Q: What part of the target does this minibinder cover?

A: The target is a DUF956 family protein from Lentilactobacillus, and the binder lies along an exposed strand edge and the loops around it. All structures and binding outcomes here come from a model, and none is measured.

Q: Here is the target: MNKLLKFQTHNPLNQFVEKQVNANLFVNQLTAMAGSLTLGNTGVEFERQFKNGFIQIPYSEIKSVEVQIIFKKFYRGIFIETNEGQRFNFVTSKTKDLVHVFNRKLPSGKVKRYVHKKKARQ

And the starting binder: GIKGEIRGKKYDPDSGKLSILFYAIDEKGNSVSVRANIRVKPEEVDEAIKKAKEKLKEIAERRLKKIDEANN

Modelled complex:
């Protein structure tokens, strides 16, 4: 029986939250999973809104965070790439807030801006 | 000694796939990463994580020992 959250199936990664936003995790162009994205003292947590899905990525496992900018001005979201080569696309209206936290938590050079030039040239 | 930790976890309830990454490093700086992908029901995830951590630690330690032996 889950005493904190119904069907919480894992220990939290973070003990302290620095920023928590609503975000969509895009698994492909057609499929997104709504949930809560938390940046805290240890890393990134995503909790799926209506199901027991979760993702936990310590900052030490993050190879890069690429900020997705479309049409040269719209901050859509981020790509998180892990040292092992997994990629996660989180889309949120609060992308700039997340970037501020990542800049404090990650070594210099790991947070990068990405402009999607293919869409801009259509 | 050998130091190890979980470096990531994820669970997809649609597929039932639990994925756990364990990282270990020895005193010489040799390191390994071991990933387990386990099919489990949502109610089994917490126990599966505990059991997988124990097994992944054992596997990582054996691999580091073999790496050390191969370098001597």
């Amino acid at each position: 029986m889950n005493k904190l959250l119904k069907f919480q199936t894992h220990n939290p990664l973070n003990q302290f939250v620095e920023k928590q936003v609503n975000a969509n995790l895009f698994v492909n162009q057609l499929t997104a999973m709504a949930g809560s994205l938390t940046l805290g003292n240890t890393g990134v947590e995503f909790e799926r809104q209506f199901k027991n899905g979760f993702i936990q990525i310590p900052y030490s496992e993050i190879k890069s965070v690429e900020v997705q900018i479309i049409f040269k001005k719209f901050y859509r979201g981020i790509f998180i790439e892990t040292n092992e080569g997994q990629r996660f696309n989180f889309v949120t209206s609060k992308t700039k807030d997340l970037v501020h936290v990542f800049n404090r938590k990650l070594p210099s050079g790991k947070v990068k801006r990405y402009v999607h030039k293919k869409k801009a040239r259509q | 000694g050998i130091k190890g930790e979980i470096r990531g976890k994820k669970y997809d309830p649609d597929s039932g796939k639990l994925s756990i990454l364990f990282y270990a490093i020895d005193e010489k700086g040799n390191s390994v990463s071991v990933r387990a992908n386990i099919r489990v029901k949502p109610e089994e995830v917490d126990e599966a994580i505990k059991k997988a951590k124990e097994k992944l630690k054992e596997i990582a330690e054996r691999r580091l020992k073999k790496i050390d032996e191969a370098n001597n």

How do they meet?

A: Binder Lys9 and Tyr11, in the first strand, form backbone hydrogen bonds with target Gln56 and Phe54. Salt bridges join binder Arg7 to target Glu61, Asp14 to target Arg48 and Lys51, and Arg35 to target Glu84. Every mutation is in the binder, and each variant is compared with the parent, the best design so far.

Q: What do Gly8→Ile and Lys10→Ile do in the first strand?

A: The variant far outperforms the start in silico and becomes the parent. Gly8 only grazed the target, whereas Ile8 rests against target Glu61 and Thr82. Ile10 keeps the lysine's contact with target Ile55 and adds Phe88. Isoleucine suits strands and buries nonpolar surface, so either mutation could contribute.

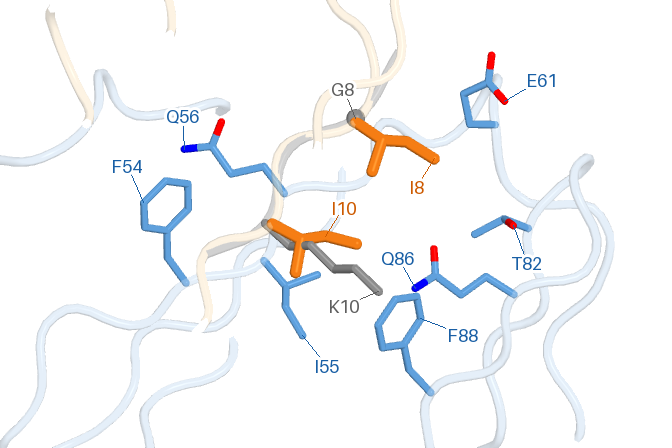
Gly8→Ile and Lys10→Ile near target Ile55, Glu61, Thr82 and Phe88, with old side chains gray, new ones orange and target residues blue. These views use one predicted model apiece and draw its polar contacts as dashes; the description keeps to bonds found in a majority of the models.

Q: How about Ile10→Phe, with Ser33→Gly in the third strand?

A: This ranks far lower, and the model cannot place the binder with confidence. A phenyl ring may be too bulky where Ile10 meets target Ile55 and Phe88. Ser33 only brushed target Glu84, but glycine could loosen its strand.

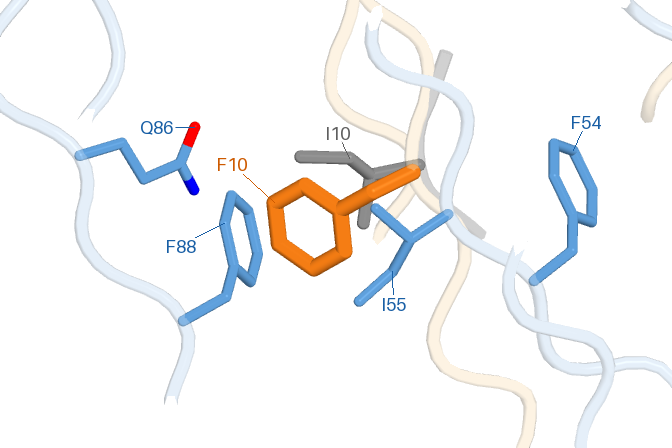
Ile10→Phe beside target Ile55 and Phe88.

Q: And Tyr11→Trp, with Glu43→Ala in the first helix?

A: The pair is computed to be highly unfavorable. Trp11 keeps the tyrosine's contacts with target Phe54, touches Gly53 and hydrogen-bonds to the backbone of Asn52, while binder Pro42 loses Asn52. Position 43 has no lasting contact either way. The larger ring may displace the helix, though the contacts hardly explain so large a drop.

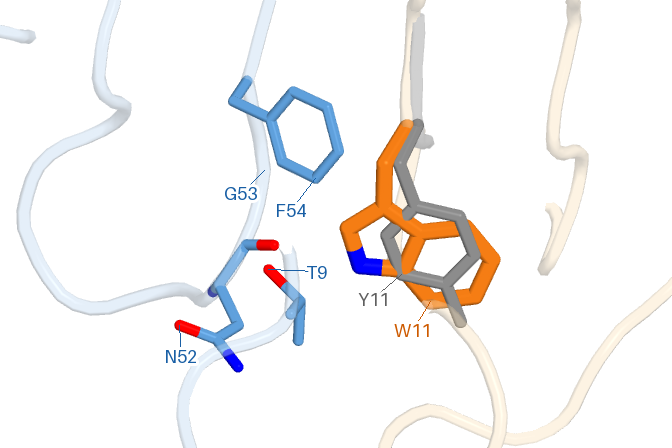
Tyr11→Trp near target Asn52, Gly53 and Phe54.

Q: What happens with Arg7→Gly and Lys9→Gly?

A: The variant underperforms badly in silico, with no reliable binding arrangement. The mutations remove Arg7's salt bridge to target Glu61, its contact with Pro58, and the Lys9 side chain beside target Gln56. Glycine can still form backbone hydrogen bonds, but its flexibility probably weakens the pairing strand.

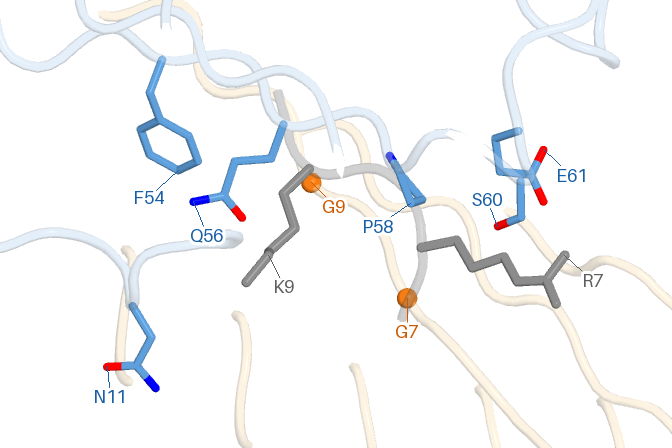
Arg7→Gly and Lys9→Gly, overlaid on the parent's pose, near target Gln56, Pro58 and Glu61.

Q: What about Arg35→Trp in the third strand and Lys50→Glu in the first helix?

A: It ranks higher, and both mutations carry forward. Trp35 trades the salt bridge with target Glu84 for packing against Glu84 and Gln86. A broad ring over those side chains may be worth more than an exposed ion pair. Position 50 stays off the interface, though it could act indirectly. Binder Leu21, Pro42 and Asp46 also gain contacts with target Glu61, Thr9 and His10, respectively.

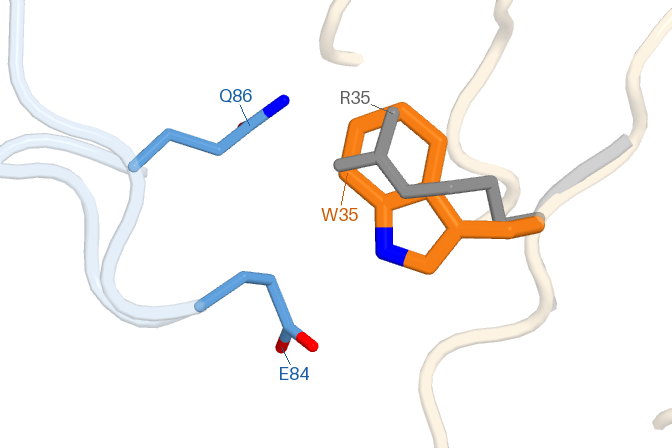
Arg35→Trp beside target Glu84 and Gln86.

Q: Where do Ile8→Lys and Asp12→Glu, both in the first strand, leave things?

A: Far lower in the ranking, with the binder's placement uncertain. Lysine puts a long, charged chain where isoleucine fitted against target Glu61 and Thr82, and the nearby acid evidently does not rescue the variant. Asp12 only skimmed target Arg48, but its mutation may share the blame.

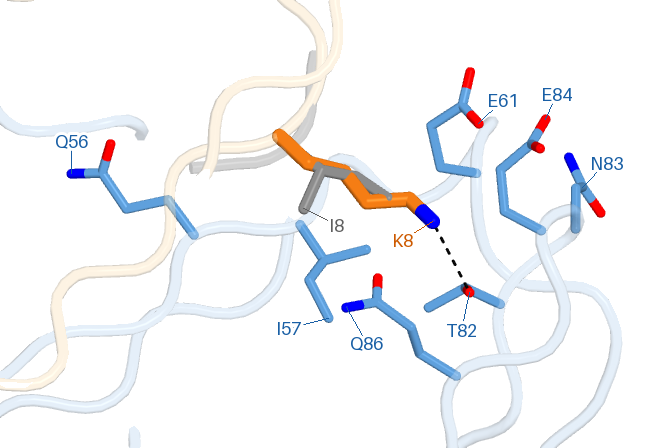
Ile8→Lys near target Glu61 and Thr82.

Q: Does anything come of Lys17→Ile in the second strand and Glu43→Gln?

A: The ranking is about the same, so the parent stays. Neither residue at 17 engages the target, and both at 43 merely graze target Thr9, which may explain the tolerance. Binder Tyr11 adds a contact with target Asn52, to no evident benefit.

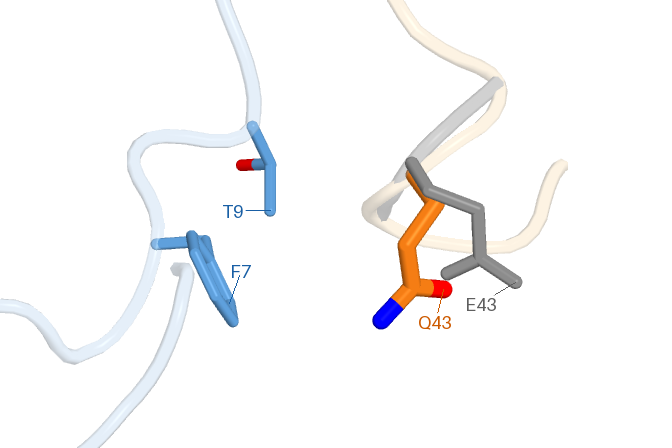
Glu43→Gln near target Phe7 and Thr9.

Q: And Tyr11→Trp together with Pro13→Lys, in the loop after the first strand?

A: This is computed to be strongly unfavorable. Pro13 nestled against target Lys51, Asn52 and Gly53, while Lys13 keeps only Asn52, adding a backbone hydrogen bond. Trp11 holds target Phe54 and reaches Asn52 and Gly53. The binder shifts, and its Arg7, Lys9 and Asp14 lose contacts with target Pro58, Gln56 and Lys51. Both Trp11 variants fare poorly, which casts suspicion on the larger ring without isolating it.

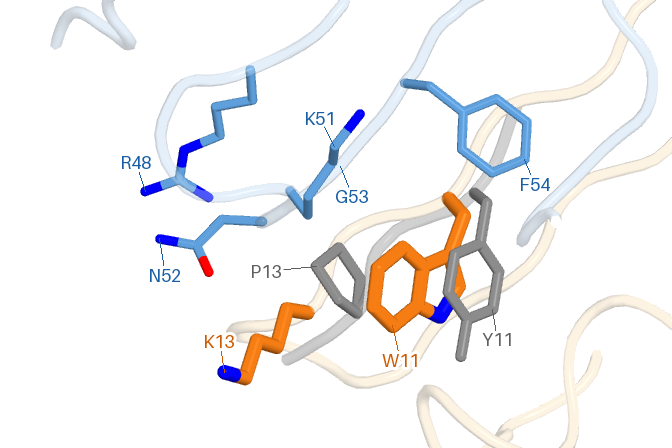
Tyr11→Trp and Pro13→Lys near target Lys51, Asn52, Gly53 and Phe54.

Q: What of Asp14→Asn in that loop, with Leu18→Ile in the second strand?

A: In silico, it underperforms by a wide margin. Asparagine is about the size of aspartate but neutral, and the salt bridges to target Arg48 and Lys51 fade to glancing contacts. Ile18 sits closer to target Phe54 than leucine did, and binder Tyr11 gains target Asn52. The lost charge is the likelier cause.

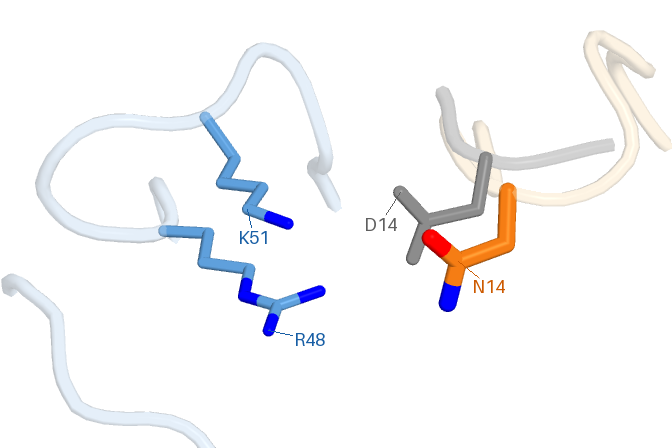
Asp14→Asn beside target Arg48 and Lys51.

Q: How do Leu21→Gln in the second strand and Asp46→Lys in the first helix fare?

A: They outperform the parent in silico, and this variant replaces it. Leu21 lay against target Glu61 and Glu84, whereas Gln21 touches and hydrogen-bonds to Glu61, a plausible match for an acidic surface. Lys46 gives up the aspartate's hydrogen bonds to target Asn11, keeps His10 and forms a backbone hydrogen bond with Thr9, which binder Pro42 releases. Binder Ile8 and Tyr11 also reach target Ile57 and Asn52, and Trp35 hydrogen-bonds to target Glu84. Neither mutation can take sole credit.

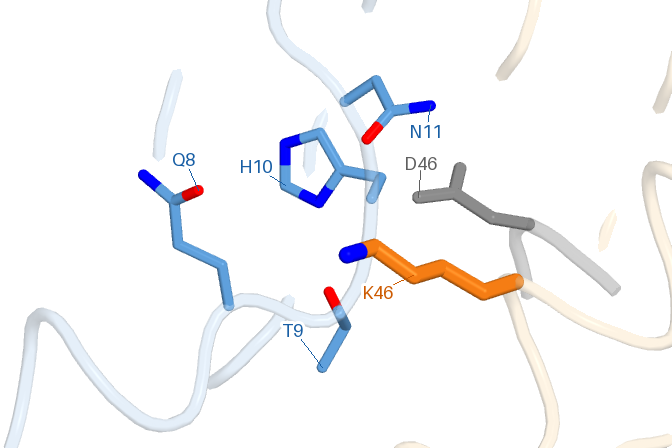
Asp46→Lys near target Thr9, His10 and Asn11.

Q: What follows from Arg7→Leu and Ile8→Leu?

A: The variant ranks much lower. Leu7 still touches target Glu61 but loses the salt bridge and Pro58. Leu8 retains target Thr82 but not Ile57 or Glu61, and binder Gln21 loosens against Glu61 too. Charge may matter at 7, and branching close to the backbone at 8.

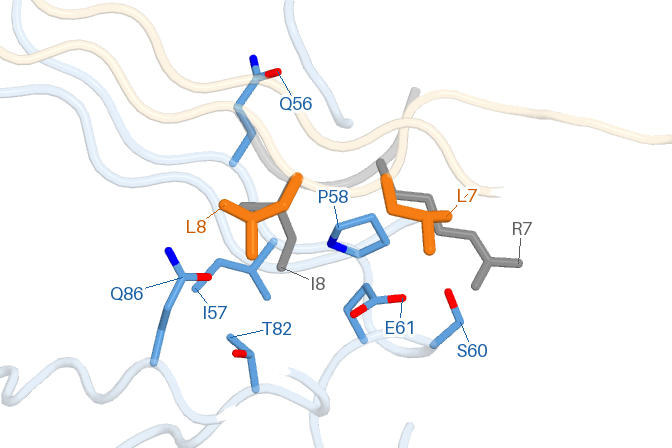
Arg7→Leu and Ile8→Leu near target Ile57, Pro58, Glu61 and Thr82.

Q: And Ile8→Met with Asp12→Val?

A: These are computed to be very unfavorable, and no dependable pose emerges. Methionine is nonpolar but flexible, and may not reproduce isoleucine's fit against target Ile57, Glu61 and Thr82. Valine also removes an acid from the vicinity of target Arg48, so the cause remains ambiguous.

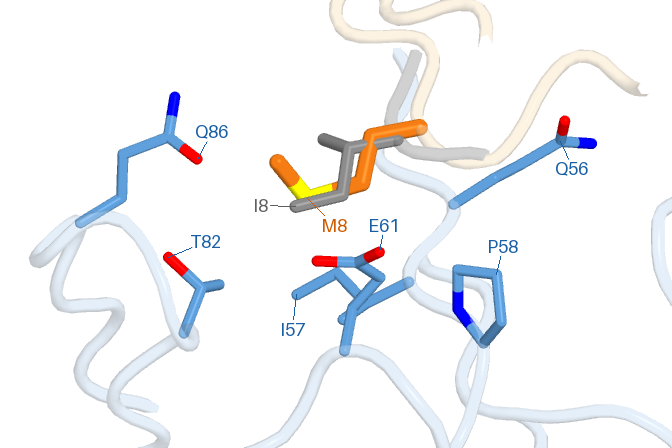
Ile8→Met near target Ile57, Glu61 and Thr82.

Q: What about Tyr23→Asn in the second strand, with Trp35→Ser?

A: It falls far lower in the ranking. Serine loses all of the tryptophan's contacts with target Glu84 and Gln86, probably because it is too short. Asn23 hydrogen-bonds to target Glu61, which tyrosine scarcely reached, and binder Arg7 bonds to target Ser60. These gains do not compensate, and binder Ile8 and Gln21 lose packing against target Ile57 and Glu61.

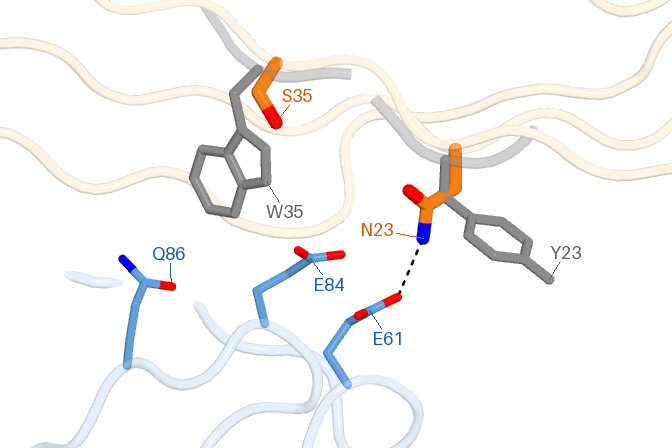
Tyr23→Asn and Trp35→Ser near target Glu61, Glu84 and Gln86.

Q: How does Ser33→Arg do alongside Pro42→Asn in the first helix?

A: It ranks roughly level with the parent, which is retained. Arg33 exchanges serine's hydrogen bond to target Glu84 for contact with both Glu84 and Glu61 and a salt bridge to the latter. Asn42 touches target Asn52 as proline did. The new ion pair may only repay the lost bond and the cost of ordering a long side chain.

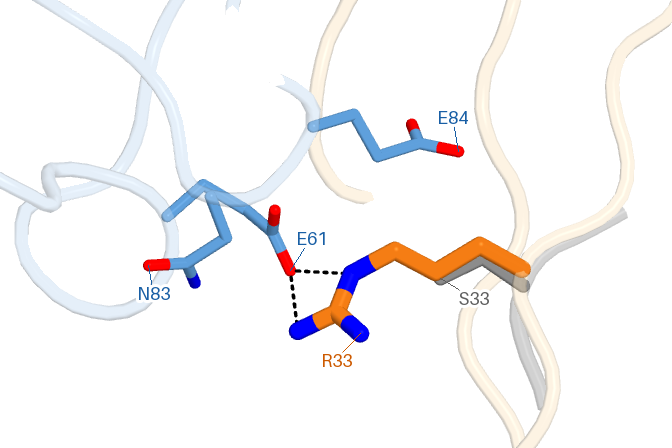
Ser33→Arg near target Glu61 and Glu84.

Q: What about Lys9→Asn, with Val45→Leu in the first helix?

A: The pair underperforms heavily in silico. Asn9 preserves the hydrogen bonds to target Gln56 and adds contact with Phe54, while Leu45 keeps target Thr9 but loses valine's contact with Phe54. Binder Ile49 gains target His10, but Ile8 loses target Ile57 and Gln21 lets go of target Glu61. Leucine's extra bulk or asparagine's weaker strand preference might disturb the fit.

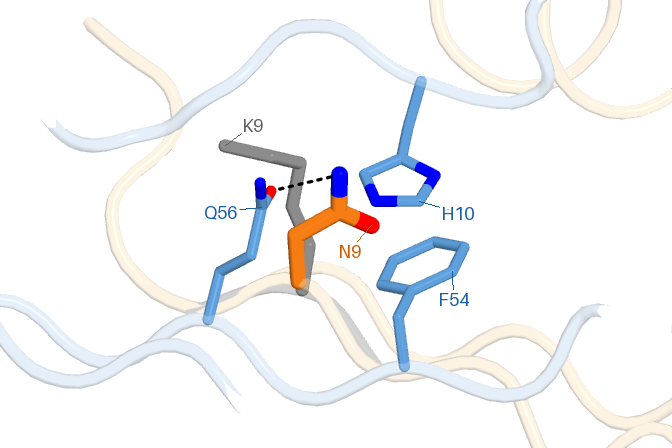
Lys9→Asn near target Phe54 and Gln56.

Q: And Arg7→Lys with Ser33→Leu?

A: That combination is computed to be unfavorable. Lys7 still lies against target Pro58 and Glu61 and hydrogen-bonds to Ser60, but the salt bridge is gone, so positive charge alone may not replace arginine's reach and geometry. Leu33 touches target Glu84 without serine's hydrogen bond, and binder Gln21 loses packing against target Glu61.

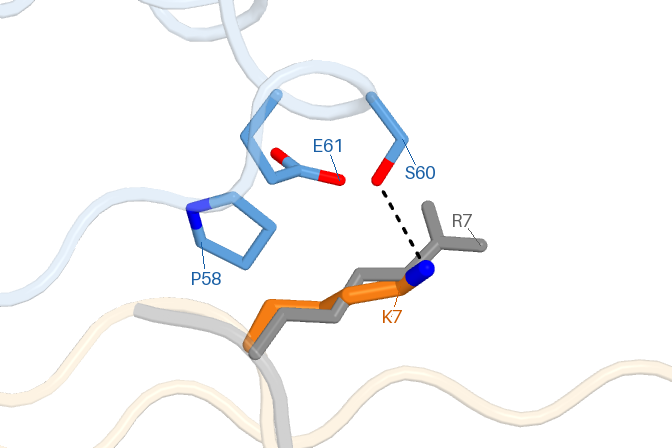
Arg7→Lys near target Pro58, Ser60 and Glu61.

Q: What do Pro13→Glu and Asp14→Leu do in the loop?

A: The variant ranks lower. Glu13 hydrogen-bonds to target Asn52 but loses proline's contacts with Lys51 and Gly53. Leu14 cannot form the salt bridges to target Arg48 and Lys51, and binder Ile8 and Trp35 lose packing against target Ile57 and Glu84. Moving the acid one position along apparently does not substitute for Asp14.

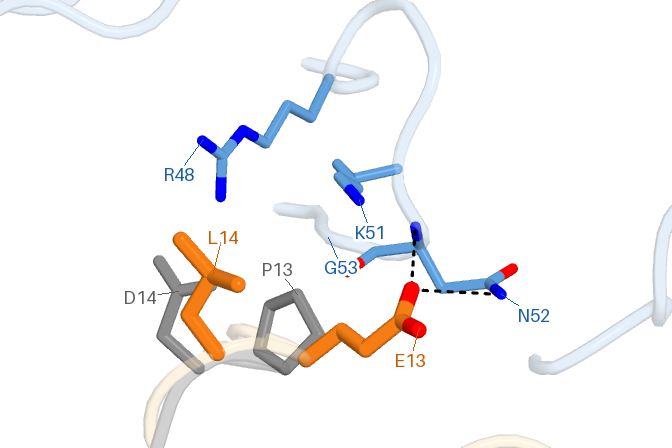
Pro13→Glu and Asp14→Leu near target Arg48, Lys51, Asn52 and Gly53.

Q: Which design comes out best overall?

A: The one carrying Gly8→Ile, Lys10→Ile, Leu21→Gln, Arg35→Trp, Asp46→Lys and Lys50→Glu. It far outperforms the start in silico, with a confidently predicted interface.

Its sequence is: GIKGEIRIKIYDPDSGKLSIQFYAIDEKGNSVSVWANIRVKPEEVKEAIEKAKEKLKEIAERRLKKIDEANN

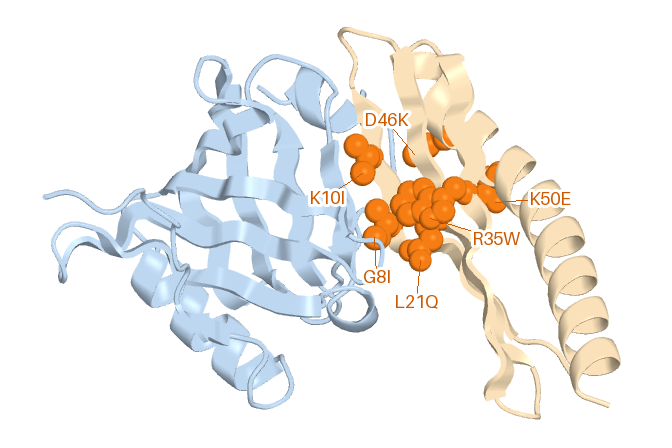
The whole final complex, with the target pale blue, the binder pale orange and side chains that differ from the start as orange spheres.

Q: What does this target want from a binder?

A: The predictions favor a strand whose residues 9 and 11 pair with target Gln56 and Phe54, with isoleucines at 8 and 10 covering target Ile55, Ile57, Thr82 and Phe88. On either side, they favor arginine at 7 for target Glu61 and aspartate at 14 for target Arg48 and Lys51, with Tyr11 and Pro13 against the target's Asn52 loop. The best design also has a broad aromatic at 35 over target Glu84 and Gln86, a hydrogen-bond donor at 21 for target Glu61, a compact Val45 against target Phe54, and Lys46 beside target Thr9 and His10.

The predictions disfavor glycines in the binder's strands, larger rings at 10 and 11, other side chains tried in place of Ile8 or Arg7, a neutral residue at 14 and a small one at 35. Because the mutations come in pairs, each single-position preference remains an inference.